Nanobody mutations at the surface of a Chloroflexota ACT domain-containing protein

The nanobody covers a patch where two helices and their adjoining loops meet several strands of an ACT domain-containing protein from unclassified Chloroflexota. This surface mixes small residues and exposed backbone with acidic and basic side chains. All structures and binding effects described here are inferred by computation, and none is an experimental observation.

The target, possibly one domain of a larger protein: MEQTKEFALTLEDRPGTLAKLTDAIAKAGINIEGYCAVPGKDGKGTFRVVTSDPATTKKALESAGFKVQEERDVAVIDADDRPGFLAQILRRLADNELNVGPTYSITQNRIAIGADDFSKLRETLQEVTPTARRK

The starting nanobody: QVQLQESGGGLVQAGGSLRLSCVASGRTSSIDLMVWFRQAPGKERKFVAAINGGRPFYAESVKGRFTISRDNAKNTVHLQMNSLKPEDTAVYYCHSADRRKFKEYWGKGTQVTVSS

Here is the predicted structure of the unmutated complex.
């Protein structure tokens, strides 16, 4: 299990906004590992992104005129393609009373997971992932 | 687990050239991205150039003047800086991130001073 930073941005929900944002990251040579975009109120939405280089990403976004609204720690786990894998993980998190935030697939068959208590999230995931059982 | 060490900074007259080097040591086998930043006194660090999988990327302010290159056999990245201007004066930092582990590494920096 690994951890990284997720950046959240509030963006105008219009053509070209995401293209400009992702272009700024690409121009710095950074791999986008995963993202999700959620429509919101009043013509705006939330864009969340995980990249290969959080420090460079933050600077690239700011230089392109974007405001990073939130930075949070997210857990990164290897995914198993077998039926029920995600259900098992989420059930265990619920049993430990973790309120899971945005969760999404990222590159290389991995999943990014956020929660309200990151330390407890990390501990719980270490118990239930195949790698964590050896520790 | 990865250490980055810059070298090649110094004092140079406007219009001159310098070649910076960054040597990576330790567990470097999964390091594909190498980045140069610079920081002028009282300013934020700014992106200068990157090399990822052999592809170079440049900030607009340095395109055509700076060239980034990588010697994989020596785990070394170079920044050739030509036609230097006083506004290029800064501490130059080598930076890298492990795409698999999400670990970030920074060098200590090397000073570049361009006199008019």
């Amino acid at each position: 299990m690994e951890q990284t930073k997720e950046f959240a941005l509030t963006l105008e929900d219009r053509p070209g906004t995401l293209a400009k944002l992702t272009d700024a990251i690409a121009k710095a040579g950074i791999n986008i590992e995963g993202y999700c975009a959620v429509p919101g109120k009043d013509g705006k939405g939330t864009f969340r992104v995980v990249t290969s280089d959080p420090a460079t990403t933050k600077k690239a976004l700011e230089s392109a005129g974007f405001k990073v609204q939130e930075e949070r720690d997210v857990a990164v786990i290897d995914a198993d393609d077998r039926p029920g894998f995600l259900a098992q993980i989420l059930r265990r998190l619920a049993d430990n009373e973790l309120n899971v935030g945005p969760t999404y697939s990222i590159t290389q068959n991995r999943i990014a997971i956020g929660a309200d208590d990151f330390s407890k999230l990390r501990e719980t995931l270490q118990e239930v992932t195949p790698t964590a059982r050896r520790k | 687990q990865v250490q980055l060490q810059e070298s090649g900074g110094g004092l140079v007259q406007a219009g001159g050239s310098l070649r910076l080097s960054c040597v990576a040591s330790g567990r470097t086998s999964s390091i594909d991205l190498m980045v140069w930043f610079r920081q002028a006194p009282g300013k934020e660090r700014k992106f200068v150039a990157a090399i990822n999988g052999g592809r170079p990327f440049y900030a607009e302010s340095v395109k055509g003047r700076f060239t980034i290159s990588r010697d994989n056999a020596k785990n070394t990245v170079h920044l050739q800086m030509n036609s230097l201007k006083p506004e290029d004066t800064a501490v130059y930092y080598c930076h890298s991130a492990d795409r698999r582990k999400f670990k970030e590494y920074w060098g200590k920096g090397t000073q570049v001073t361009v006199s008019s």

Numbering runs sequentially along each chain and follows no antibody scheme. In the starting model, nanobody Leu33 (CDR1), His95 and Ala97 (CDR3) gather around target Asp53. CDR2 meets the target's Lys27–Asn31 segment, the middle of CDR3 reaches the strands, and framework residues rest on the helices. Each mutant is built on the running best, initially this design, and is compared with it. Mutations always refer to the nanobody.

Phe57→Leu + Lys101→Leu scores far below the starting design. In CDR2, Phe57 lies across target Lys27, Ala28 and Gly29, whereas leucine reaches only Ala28. In CDR3, Leu101 merely grazes target Glu2, with which lysine forms a salt bridge. Nanobody Phe102 gains some packing, but Phe47 leaves target Ala28 and Asn52 loses its hydrogen bond to target Asn31. A flat ring probably covers this helix end better than a branched chain, although either mutation could contribute.

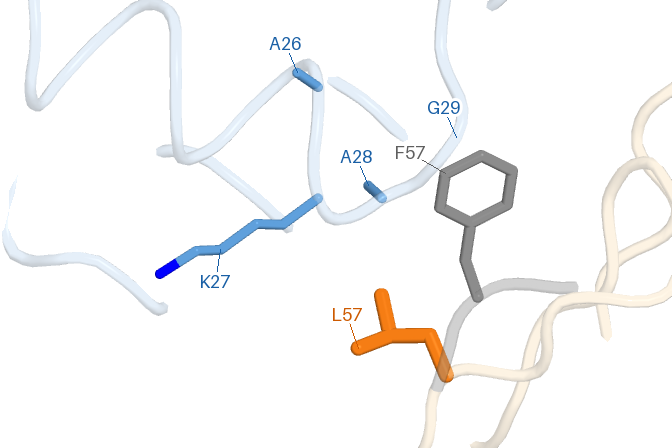
Phe57→Leu beside target Lys27, Ala28 and Gly29, with the old side chain gray, the new one orange and target residues blue. Dashes in these pictures mark polar contacts in a single prediction; the text follows the consensus of the predictions, so the two can differ.

Asn52→Tyr + Glu104→Arg is a much poorer predicted binder, and no reliable complex emerges. Asn52 in CDR2 normally hydrogen-bonds to target Asn31 and the Gly29 backbone, a close fit that tyrosine may be too large to copy. Glu104 in CDR3 touches target Pro54 and bonds to the Ala55 backbone. Arginine would remove its repulsion with target Asp53, but any such benefit fails to rescue the pair.

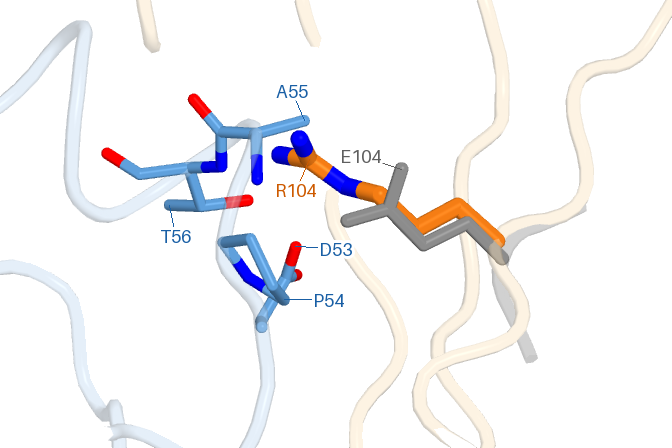
Glu104→Arg, laid onto the earlier design's pose, near target Asp53, Pro54 and Ala55.

Leu33→Arg + Glu104→Gln outperforms the starting design in silico. Leu33 only packs against target Asp53, while arginine forms a salt bridge with it, hydrogen-bonds to the backbone of target Ala28 and Gly29, and lies against Gly29 and Ile30. Gln104 keeps the contacts with target Pro54 and Ala55 without placing a negative charge beside Asp53. Nanobody Phe37 loses its packing on target Lys59. Both mutations plausibly suit the acidic site, one adding attraction and the other removing repulsion, and both carry forward as the running best.

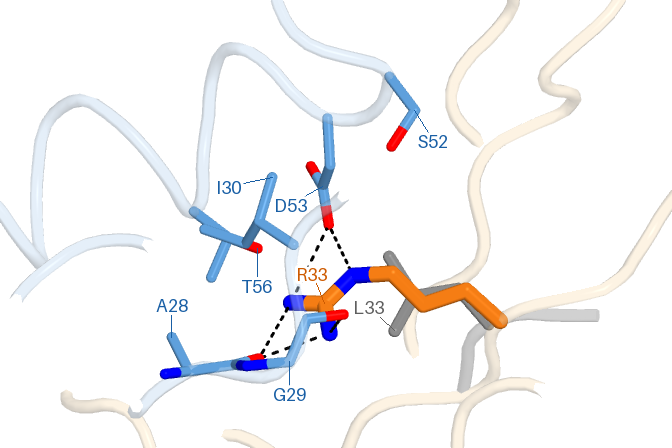
Leu33→Arg among target Ala28, Gly29, Ile30 and Asp53.

With Phe57→Ile + Arg100→Lys, the design falls far below the running best and cannot be placed on the target with confidence. Arg100 in CDR3 only brushes target Glu2, Gln108 and Arg110 in the running best, and lysine preserves its charge. Suspicion therefore falls mainly on the loss of the ring over target Lys27–Gly29, as with leucine earlier.

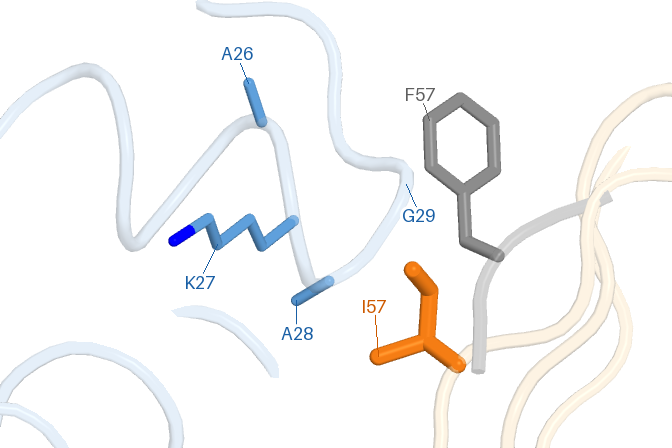
Phe57→Ile beside target Lys27, Ala28 and Gly29.

His95→Tyr + Ala97→Tyr is predicted to be strongly deleterious, leaving the binding mode unresolved. Both original residues touch target Asp53, and His95 also hydrogen-bonds to it. Two large rings probably crowd a site already shared with nanobody Arg33.

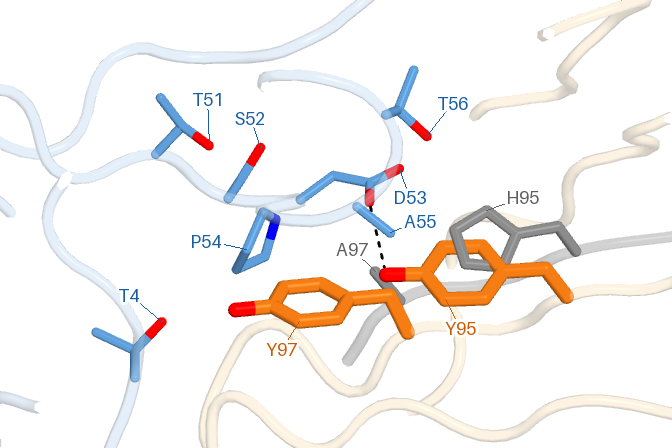
His95→Tyr + Ala97→Tyr around target Ser52, Asp53 and Pro54.

Arg33→His + Gln104→Arg underperforms the running best in silico. Histidine still touches and hydrogen-bonds to target Asp53, but the salt bridge and the backbone bonds to target Ala28 and Gly29 disappear. Arg104 finds no stable partner, giving up glutamine's contacts with target Pro54 and Ala55. Positive charge near this site thus seems useful only where the side chain can engage the target.

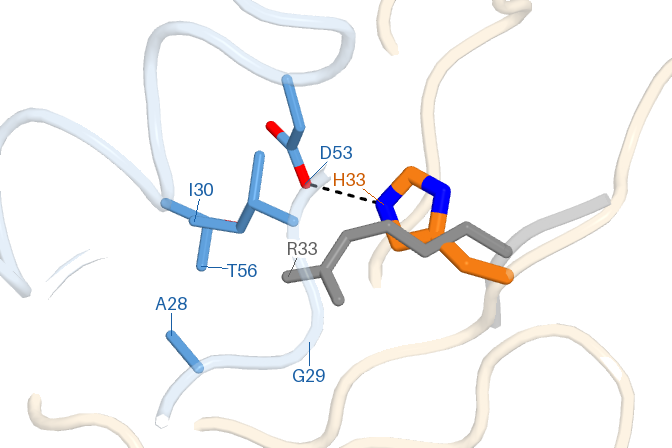
Arg33→His near target Ala28, Gly29 and Asp53.

A far poorer predicted binder results from Arg33→Pro + Phe102→Val, with no trustworthy pose. Proline can supply neither the charge nor the hydrogen bonds of Arg33. Valine is probably too short to replace Phe102, which spans target Thr4, Glu33, Val76 and Arg110 on the strands. Two well-connected side chains go at once, so their shares of the loss are unknown.

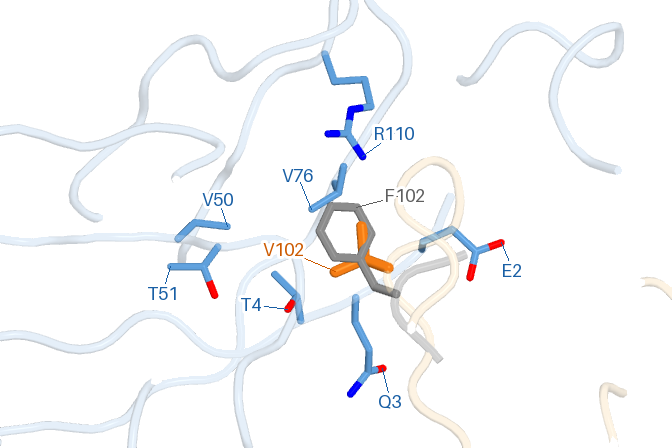
Phe102→Val facing target Thr4, Val76 and Arg110.

Arg99→Gln + Phe102→Tyr scores below the running best. In CDR3, Arg99 forms a salt bridge with target Glu33, packs on target Asn31 and Ser52, and bonds through its backbone to target Arg110. Glutamine retains only the Ser52 contact, and nanobody Asn52 also loses its bond to target Asn31. Tyr102, in contrast, hydrogen-bonds to target Glu33 and Arg110 and extends its packing to Glu2 and Gln3. The losses around position 99 appear to outweigh these gains.

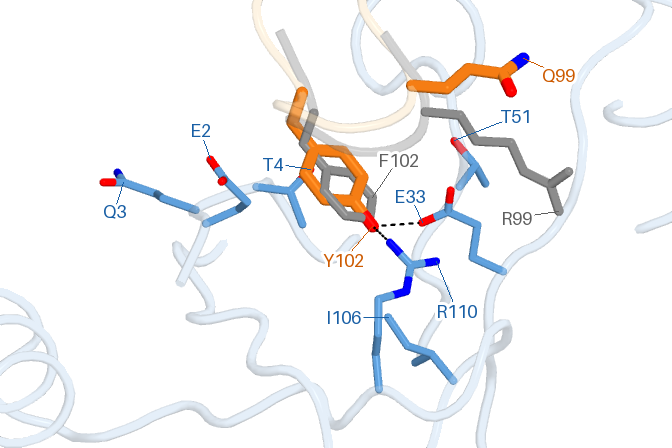
Phe102→Tyr + Arg99→Gln near target Glu2, Thr4, Glu33 and Arg110.

Phe57→Ser + Arg99→Glu underperforms heavily in silico and gives no dependable complex. Serine offers little surface to cover target Lys27–Gly29. Glutamate would put a negative charge where arginine pairs with target Glu33, so both mutations are plausible liabilities.

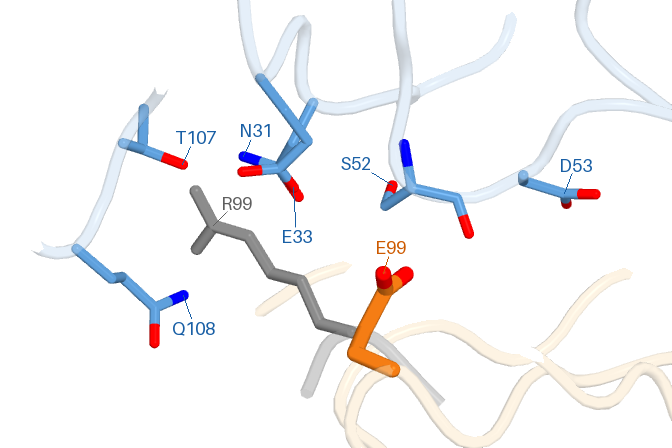
Arg99→Glu, laid onto the earlier design's pose, near target Asn31, Glu33 and Ser52.

The prediction for Asn52→Asp + Arg100→Asn is deleterious. Aspartate has the shape of asparagine but lacks its donor group, and the hydrogen bonds to target Gly29 and Asn31 fade to marginal contact. Nanobody Phe57 also slips off target Lys27. Asn100 bonds to target Gln108 and takes over from Arg99 the backbone bond to target Arg110, but this apparently does not offset the loosening of CDR2.

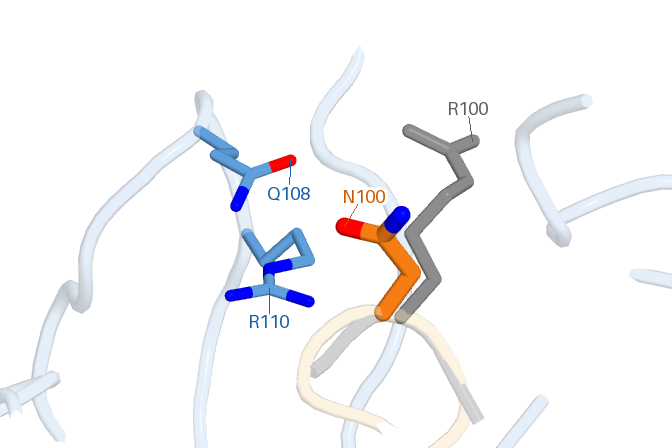
Arg100→Asn beside target Gln108 and Arg110.

Arg33→Phe + Asn52→Ser scores far below the running best, and its position on the target is uncertain. Both original residues hydrogen-bond to the backbone of target Gly29. Phenylalanine can neither do this nor pair with target Asp53, and serine may be too short to stand in for asparagine.

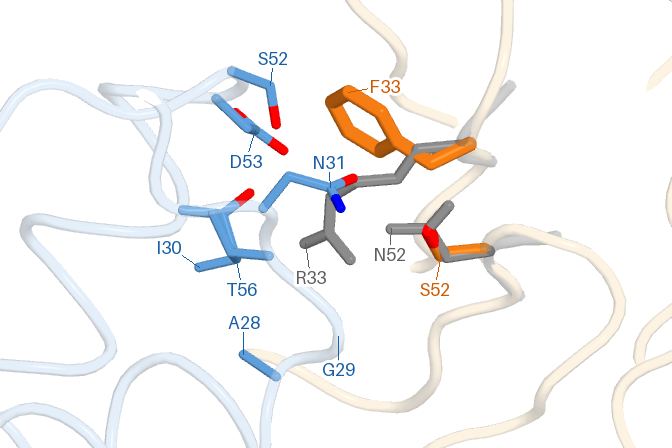
Arg33→Phe + Asn52→Ser, laid onto the earlier design's pose, near target Gly29, Asn31 and Asp53.

For Ala97→Tyr + Arg99→Ile, predicted binding is much poorer, again without a credible pose. Tyrosine may crowd target Asp53, while isoleucine cannot form the salt bridge to target Glu33. Both mutants carrying Tyr97 fare badly, although each has a second mutation that could be responsible.

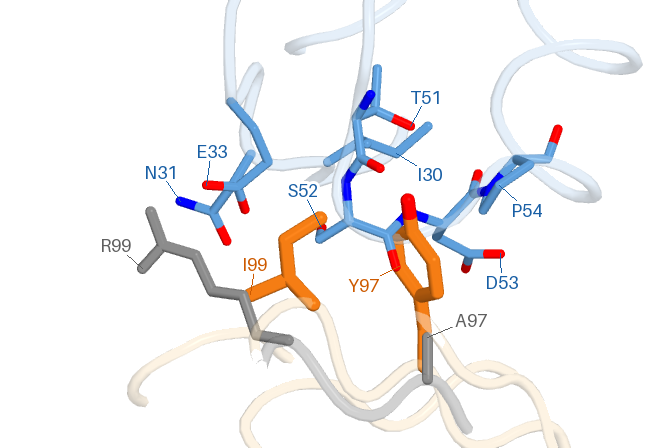
Arg99→Ile + Ala97→Tyr, laid onto the earlier design's pose, near target Glu33, Ser52 and Asp53.

Asn52→Glu + Phe102→Leu is predicted to be highly deleterious and yields no well-defined complex. Glutamate, like aspartate, has no side-chain donor for the target's Gly29 backbone. Leucine is hydrophobic but lacks the broad face that phenylalanine presents to the target's strands, which suggests that shape matters at position 102.

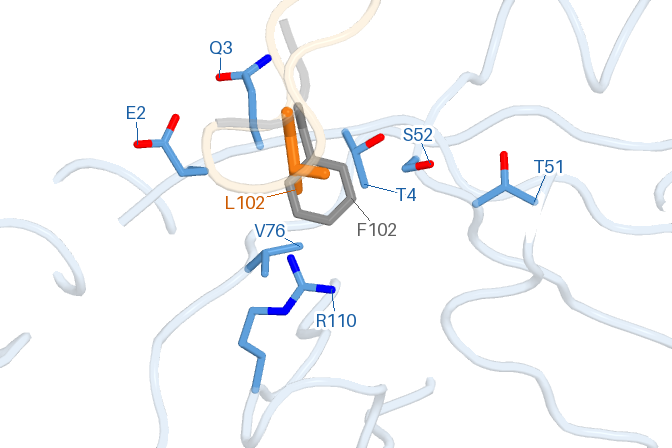
Phe102→Leu facing target Thr4, Val76 and Arg110.

Ala97→Pro + Lys101→Thr is a better predicted binder than the running best. Proline keeps alanine's packing on target Asp53 and may stiffen CDR3 with little added bulk. Threonine trades the salt bridge with target Glu2 for simple packing, so that charge pair is dispensable in this setting. Nearby, nanobody Arg33 gains packing on target Asp53 and a hydrogen bond to Thr56, while Gln104 leaves target Pro54 and bonds to the target's Ser52 backbone. The gain may come from this resettling and cannot be assigned to either mutation. Both enter the running best.

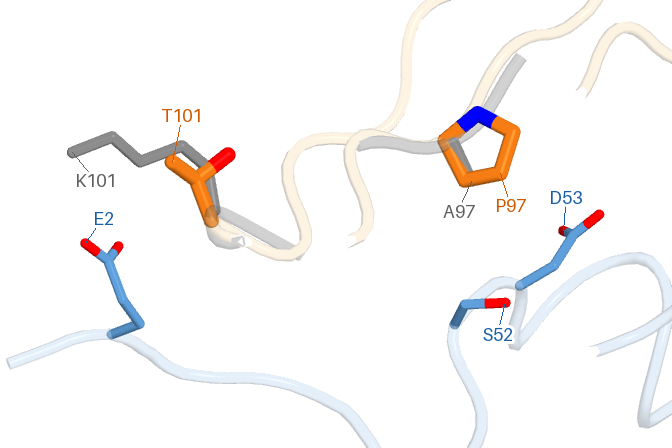
Ala97→Pro + Lys101→Thr near target Glu2, Ser52 and Asp53.

Gly53→Ser + Phe102→Tyr scores above the running best. Neither glycine nor serine at this CDR2 position contacts the target steadily, so the contacts reveal no role for that mutation. Tyr102 keeps the ring against target Thr4, Glu33 and Val76, adds packing on Glu2 and Ser52, and hydrogen-bonds to Glu33 and Arg110. Nanobody Arg33 gives up its bond to target Thr56 and some packing, while Phe37 regains target Lys59. Tyrosine is the likelier source of the gain, which would fit Arg99→Gln having masked its benefit earlier, though it is never tested alone. Both mutations are kept.

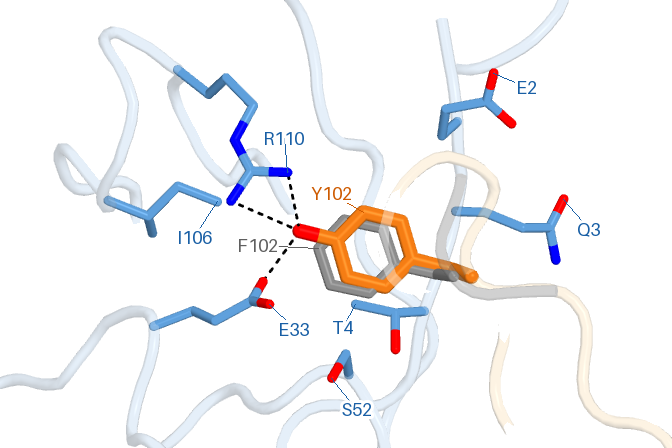
Phe102→Tyr among target Glu2, Thr4, Glu33, Ser52 and Arg110.

The best design overall carries Leu33→Arg + Gly53→Ser + Ala97→Pro + Lys101→Thr + Phe102→Tyr + Glu104→Gln. It far outperforms the starting nanobody in silico, and its interface is modelled with confidence.

Its sequence: QVQLQESGGGLVQAGGSLRLSCVASGRTSSIDRMVWFRQAPGKERKFVAAINSGRPFYAESVKGRFTISRDNAKNTVHLQMNSLKPEDTAVYYCHSPDRRTYKQYWGKGTQVTVSS

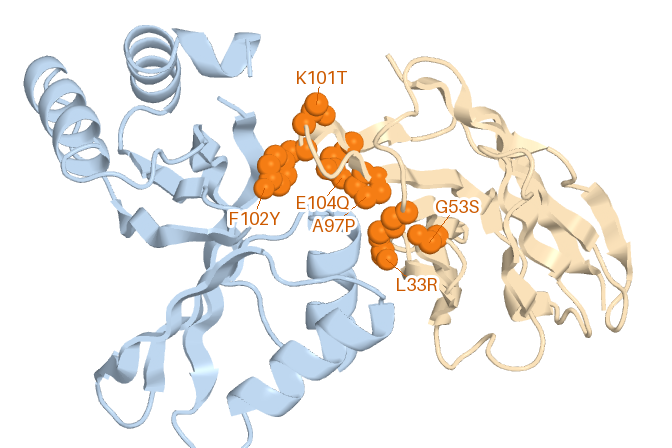
The whole final complex, with the target pale blue, the nanobody pale orange and the side chains that differ from the start as orange spheres.

Because every mutant changes two positions, individual preferences remain inferences. Around target Asp53, the predictions favor arginine at nanobody position 33, where it also reaches the target's Ala28–Gly29 backbone, together with His95, a compact residue such as proline at 97, and neutral glutamine at 104. Over the target's Ala28–Gly29 surface they favor phenylalanine at nanobody position 57 and the hydrogen-bond donor of Asn52. On the strands they favor an aromatic ring at 102, preferably tyrosine, whose hydroxyl can engage target Glu33 and Arg110. Framework Phe37, Phe47 and Trp106 pack against the target's helices and Glu44 pairs with target Lys59, but none is tested by mutation. Nanobody Arg99 seems worth keeping, since every mutant replacing it scores lower, although it is not among the final model's contacts. The predictions disfavor non-aromatic residues at nanobody positions 57 and 102, tyrosine at 95 or 97, arginine at 104, and acidic side chains at 52, 99 or 104.